Scientist: The target is a thiol-disulfide isomerase, or thioredoxin, from Salinicoccus.

Target sequence: MDAIRTYNDYKEIIRSHDTVIIKFYADWCPDCSALNHFIRPIMEEYRYMDWYELNRDEIPTAADENDVTGIPGLLIFKKGRKTAHLHPLNAKSPGDVRKFLKENL

Starting binder: PLSEEEKMERFLARYLVRRGLRPIESLEEFMEFMYRRFGITSFLENEELGRRWFESYRRYVRRLARAHGGGSFAALAR

Colleague: Every structure and outcome here is computed rather than measured.

Scientist: What do the binder edits M8S and W53L do? Met8 grazes target Trp28, and Trp53 rests on target Pro30.

Colleague: Predicted binding is greatly reduced, so the starting design remains our reference. No reliable pose emerges, perhaps because both smaller side chains surrender nonpolar surface.

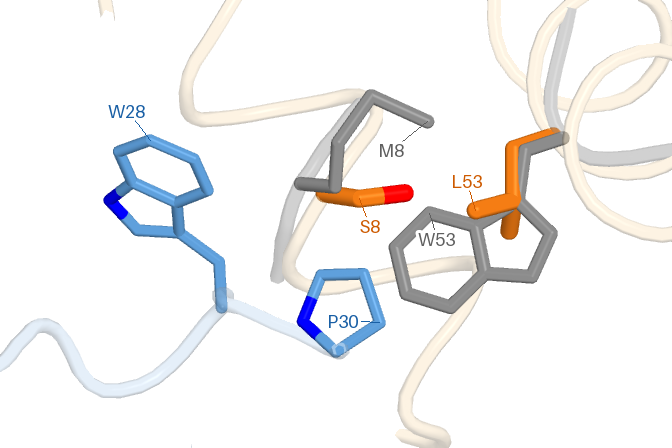
M8S and W53L are overlaid on the earlier pose near target Trp28 and Pro30, with old side chains gray, new ones orange and target residues blue. In every panel, a dashed line is a polar contact in that particular model; the text counts only contacts that most of the models share.

Scientist: And F38V with G39P? Binder Phe38 contacts target Trp28 and shares a backbone hydrogen bond with target Ile71, which binder Gly39 brushes.

Colleague: The calculation strongly disfavors them and cannot place the binder confidently. Branched valine and rigid proline may distort that backbone pairing.

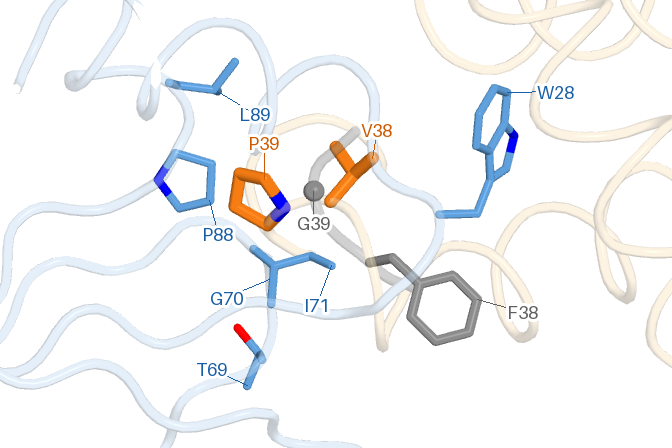
F38V and G39P appear near target Trp28, Gly70 and Ile71.

Scientist: E4P and F11M replace Glu4, hydrogen-bonded to target Ser33, and Phe11, lying against target Trp28 and Asp57. What happens?

Colleague: Predicted binding is improved, and this becomes the reference. Pro4 skims target Asp27 and Trp28, while Met11 contacts Trp28. Binder Lys7 gains a salt bridge to Asp27, and binder Arg37 a hydrogen bond to target Thr69's backbone. The helices may settle better, though neither edit can take sole credit.

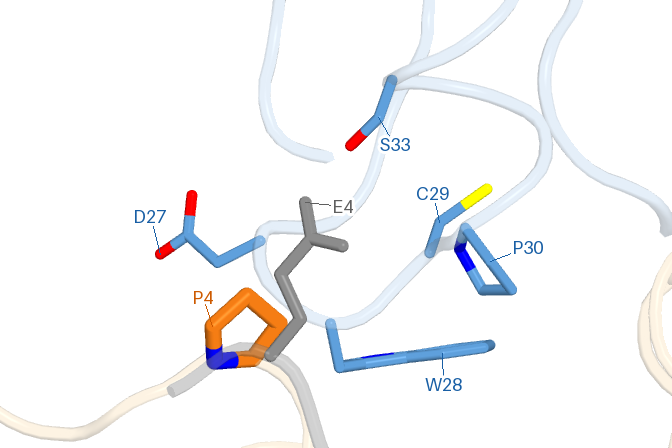
E4P is shown with target Asp27, Trp28 and Ser33.

Scientist: What about T41E and F43Y? Thr41 hydrogen-bonds to target Asp31 and Lys92, and Phe43 leans on target Pro30.

Colleague: The pair underperforms the reference in silico. Glu41 forms a salt bridge with Lys92, and Tyr43 bonds to target Trp28's backbone. However, Glu41 sits near negatively charged Asp31, and binder Ile40 and Trp53 leave Pro30. Repulsion and lost packing probably outweigh the gains.

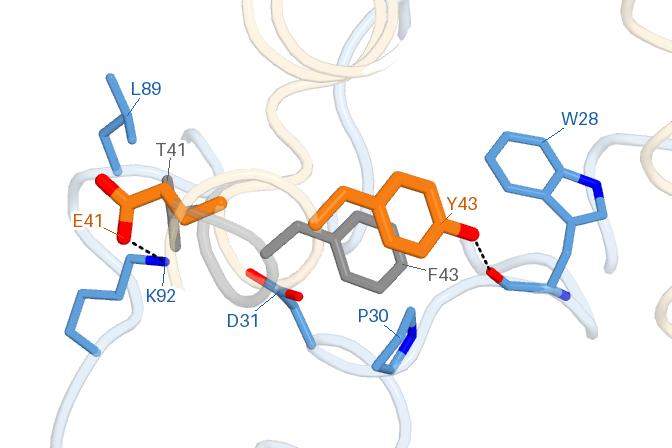
T41E and F43Y appear with target Trp28, Pro30, Asp31 and Lys92.

Scientist: And M11F with E45P? Met11 touches target Trp28, while Glu45 just reaches target Lys92.

Colleague: The modelled interface deteriorates. Phe11 adds contact with target Arg56 and Asp57, but Pro45 has no stable partner. Binder Arg37 loses its hydrogen bond and binder Phe43 its packing, suggesting that local gains can cost fit elsewhere.

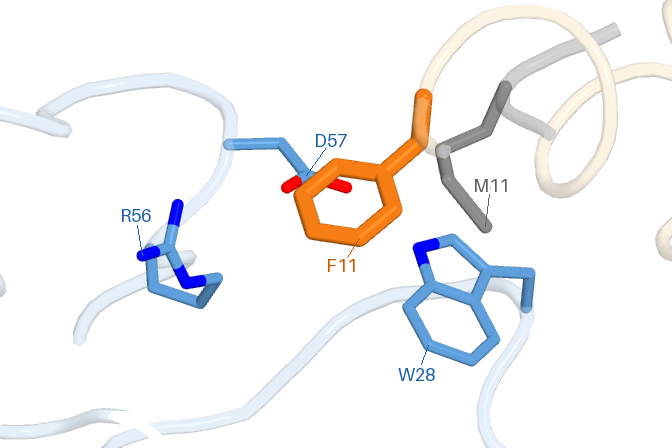
M11F is drawn beside target Trp28, Arg56 and Asp57.

Scientist: How do M8V and F38M fare? Both old residues now press against target Trp28, and Phe38 also pairs with target Ile71.

Colleague: They are predicted to be very damaging, leaving no dependable pose. Shortening one side chain and removing the other's ring may loosen the enclosure around Trp28.

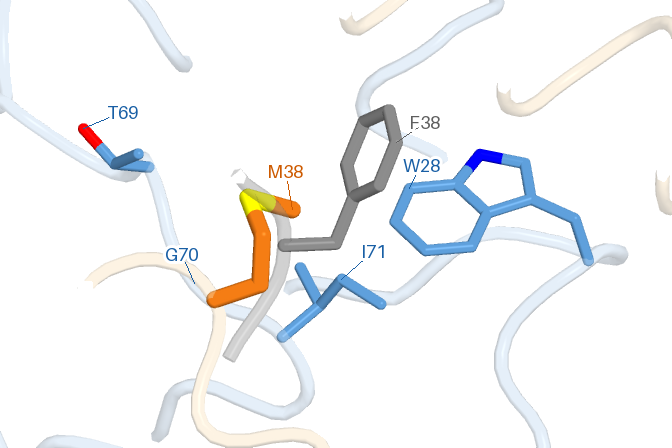
F38M appears with target Trp28 and Ile71.

Scientist: M8E and M34G replace two methionines that contact target Trp28. What is the result?

Colleague: Predicted binding is sharply reduced, and the binder's placement is uncertain. Glutamate brings charge to a nonpolar contact, while glycine removes a side chain and can weaken a helix. Either could be responsible.

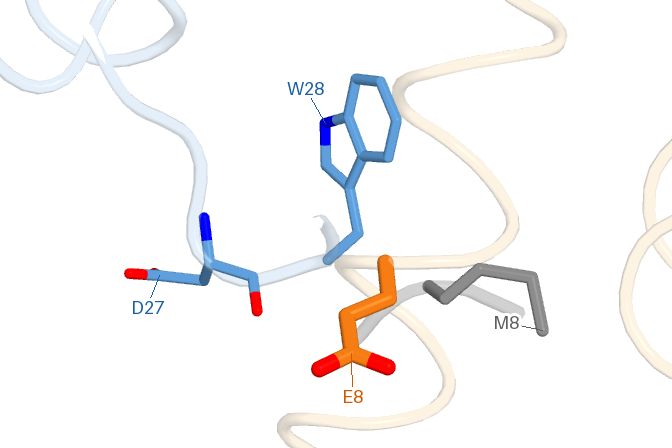
M8E is shown near target Asp27 and Trp28.

Scientist: What of M8K and E45W, with Met8 on target Trp28 and Glu45 at the edge of target Lys92?

Colleague: The calculation disfavors them. Lys8 only brushes target Asp27, Trp28 and Ser33, and Trp45 finds no lasting contact. Binder Leu12 reaches Trp28, but binder Lys7 loses its salt bridge. The rearranged contacts apparently fail to compensate.

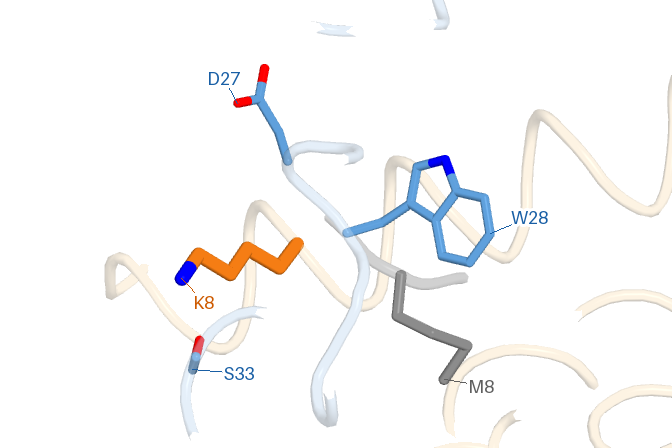
M8K appears near target Asp27, Trp28 and Ser33, with the old binder overlaid on the new pose.

Scientist: And P4R with I40K? Pro4 lightly touches target Asp27 and Trp28, while Ile40 nestles against target Trp28, Cys29, Pro30 and Asp31.

Colleague: This variant underperforms badly in silico, with no trustworthy pose. Burying lysine's charge where isoleucine sat is a plausible cause, although Arg4 may contribute.

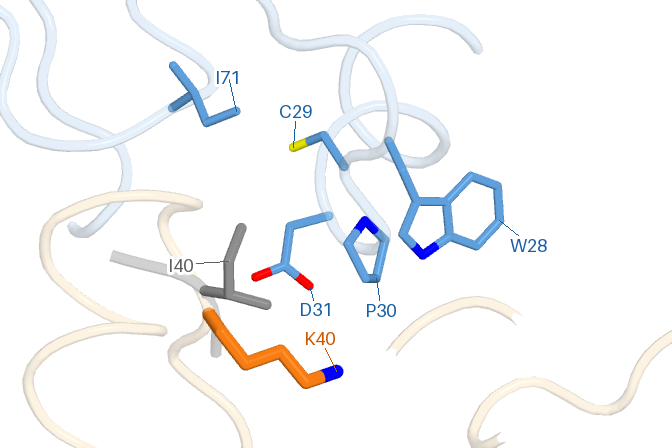
I40K is drawn among target Trp28, Cys29, Pro30 and Asp31.

Scientist: What does W53Y do alone? In the reference, Trp53 lies against target Trp28 and Pro30.

Colleague: The modelled interface improves greatly, making this the reference. Tyr53 hydrogen-bonds to Trp28's backbone. Binder Leu49 gains contact with Pro30 as binder Ile40 loses it, and binder Pro4 settles against Trp28. Tyrosine's hydroxyl probably suits the available backbone group, while its smaller ring may let neighbors move in.

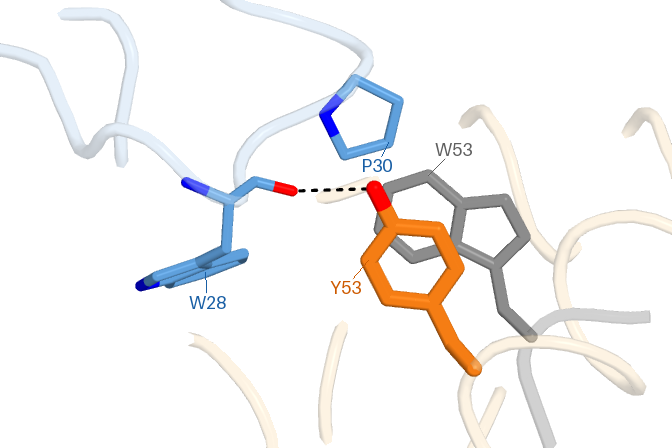
W53Y appears beside target Trp28 and Pro30.

Scientist: How about M11V with I40K? Both old residues contact target Trp28, and Ile40 also meets target Asp31.

Colleague: Predicted binding is greatly reduced, and no convincing pose forms. Both trials containing Lys40 end this way, which points toward a nonpolar requirement there without isolating it.

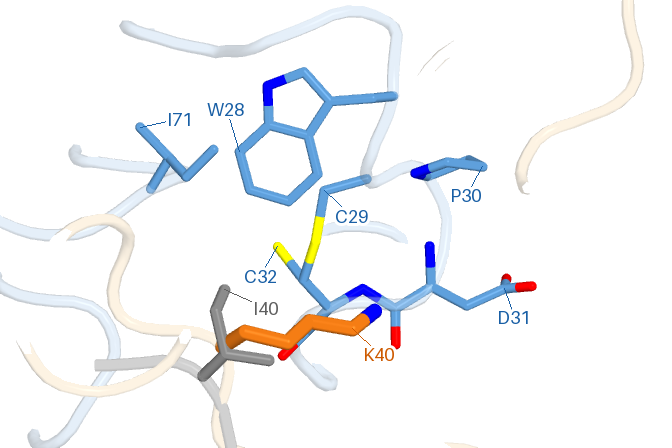
I40K is shown with target Trp28, Asp31 and Ile71.

Scientist: And R37K with L49F? Arg37 bonds to target Thr69's backbone, close to positively charged target Arg56. Leu49 rests on target Pro30.

Colleague: They are strongly disfavored by the calculation. Lys37 merely grazes target Thr69 and Gly70, while Phe49 still contacts Pro30. Lysine keeps the charge but may lack arginine's reach and hydrogen-bonding geometry.

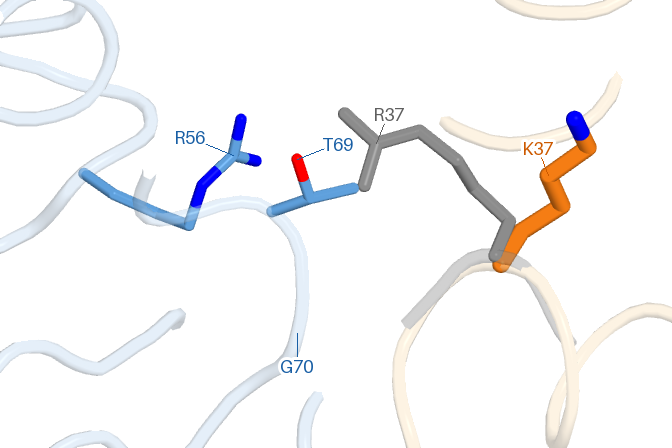
R37K appears near target Arg56, Thr69 and Gly70.

Scientist: What follows from M8L and F73Y? Met8 contacts target Trp28, whereas Phe73 has no consistent target contact.

Colleague: This pair outperforms the reference in silico and replaces it. Leu8 stays against Trp28, and Tyr73 remains without a partner. Leucine's lower flexibility might help, but the contacts don't explain the gain.

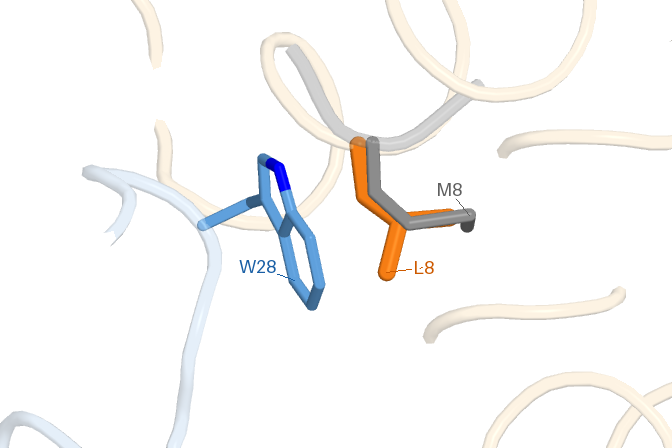
M8L is drawn against target Trp28.

Scientist: And L8F with R19Q? Leu8 sits on target Trp28, and Arg19 makes no stable contact with the target.

Colleague: Predicted binding is essentially unchanged, so the reference stays. Phe8 also meets Trp28, which gains packing from binder Tyr53 and loses it from binder Phe38. Position 8 seems to accommodate another large nonpolar residue.

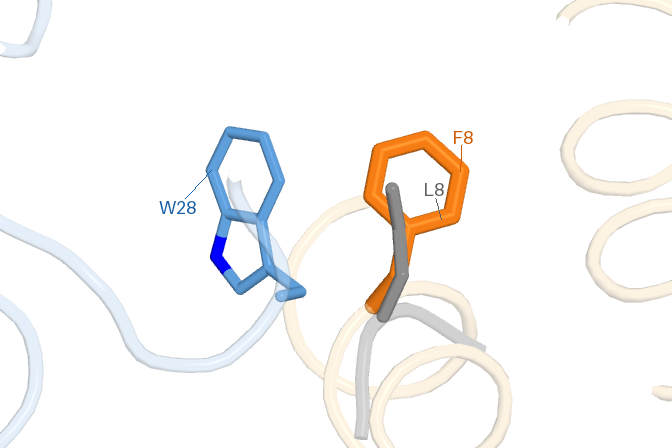
L8F is shown beside target Trp28.

Scientist: What about P4L and Y53W? Pro4 skims target Asp27 and Trp28, and Tyr53 bonds to Trp28's backbone.

Colleague: The modelled interface deteriorates severely. Leu4 contacts Trp28 and Trp53 meets target Pro30, but the hydrogen bond disappears, along with binder Lys7's salt bridge and binder Leu49's packing. Given the earlier single edit, losing tyrosine probably matters.

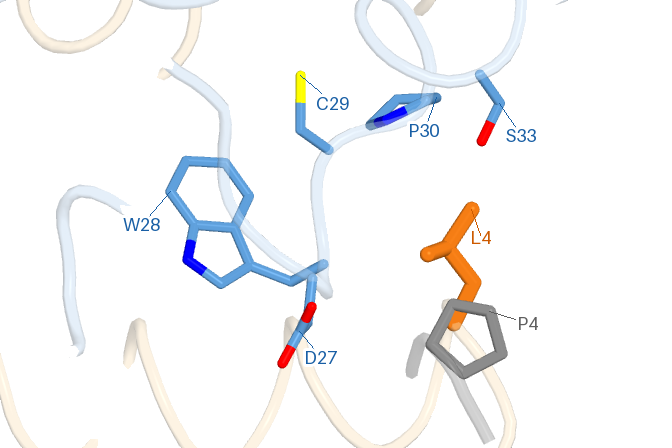
P4L appears with target Asp27, Trp28 and Ser33.

Scientist: And P4L with L8V, where Pro4 brushes target Trp28 and Leu8 presses against it?

Colleague: Together they are predicted to be highly damaging. Neither new residue holds a target contact, although binder Leu12 reaches Trp28 and binder Tyr53 meets target Pro30. Valine may be too short, and it suits helices less well than leucine.

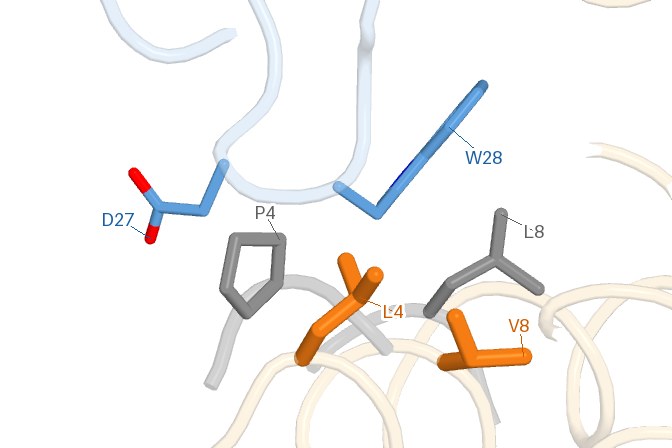
P4L and L8V are drawn near target Asp27 and Trp28.

Scientist: Which design comes out best overall?

Colleague: The one carrying E4P, M8L, F11M, W53Y and F73Y. It far outperforms the start in silico, with a confidently predicted interface.

Final binder: PLSPEEKLERMLARYLVRRGLRPIESLEEFMEFMYRRFGITSFLENEELGRRYFESYRRYVRRLARAHGGGSYAALAR

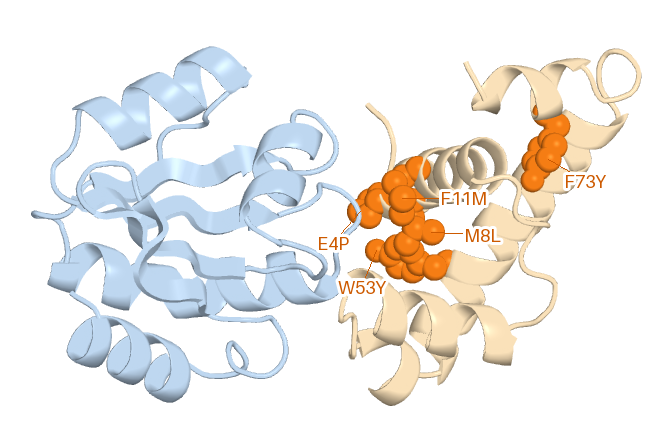
The final complex shows the target in pale blue and the binder in pale orange, with side chains that differ from the start as orange spheres.

Scientist: What does this target want from a binder?

Colleague: The predictions favor nonpolar side chains around target Trp28, supplied by binder Leu8, Met11, Met34, Phe38 and Ile40, with phenylalanine also tolerated at position 8. Binder Phe43 and Leu49 cover target Pro30, and binder Tyr35 meets target Leu89.

They also favor well-placed polar groups. Binder Tyr53, Arg37 and Phe38 bond to the target backbone at Trp28, Thr69 and Ile71 respectively. The binder's small hydroxyl residues Thr41 and Ser42 engage target Asp31, and binder Lys7 pairs with target Asp27.

The calculation disfavors binders with short or charged residues at position 8, lysine at 37 or 40, glutamate at 41, or replacements for Phe38. Those warnings all come from paired edits, and only the preference for tyrosine over tryptophan at 53 rests on an isolated change.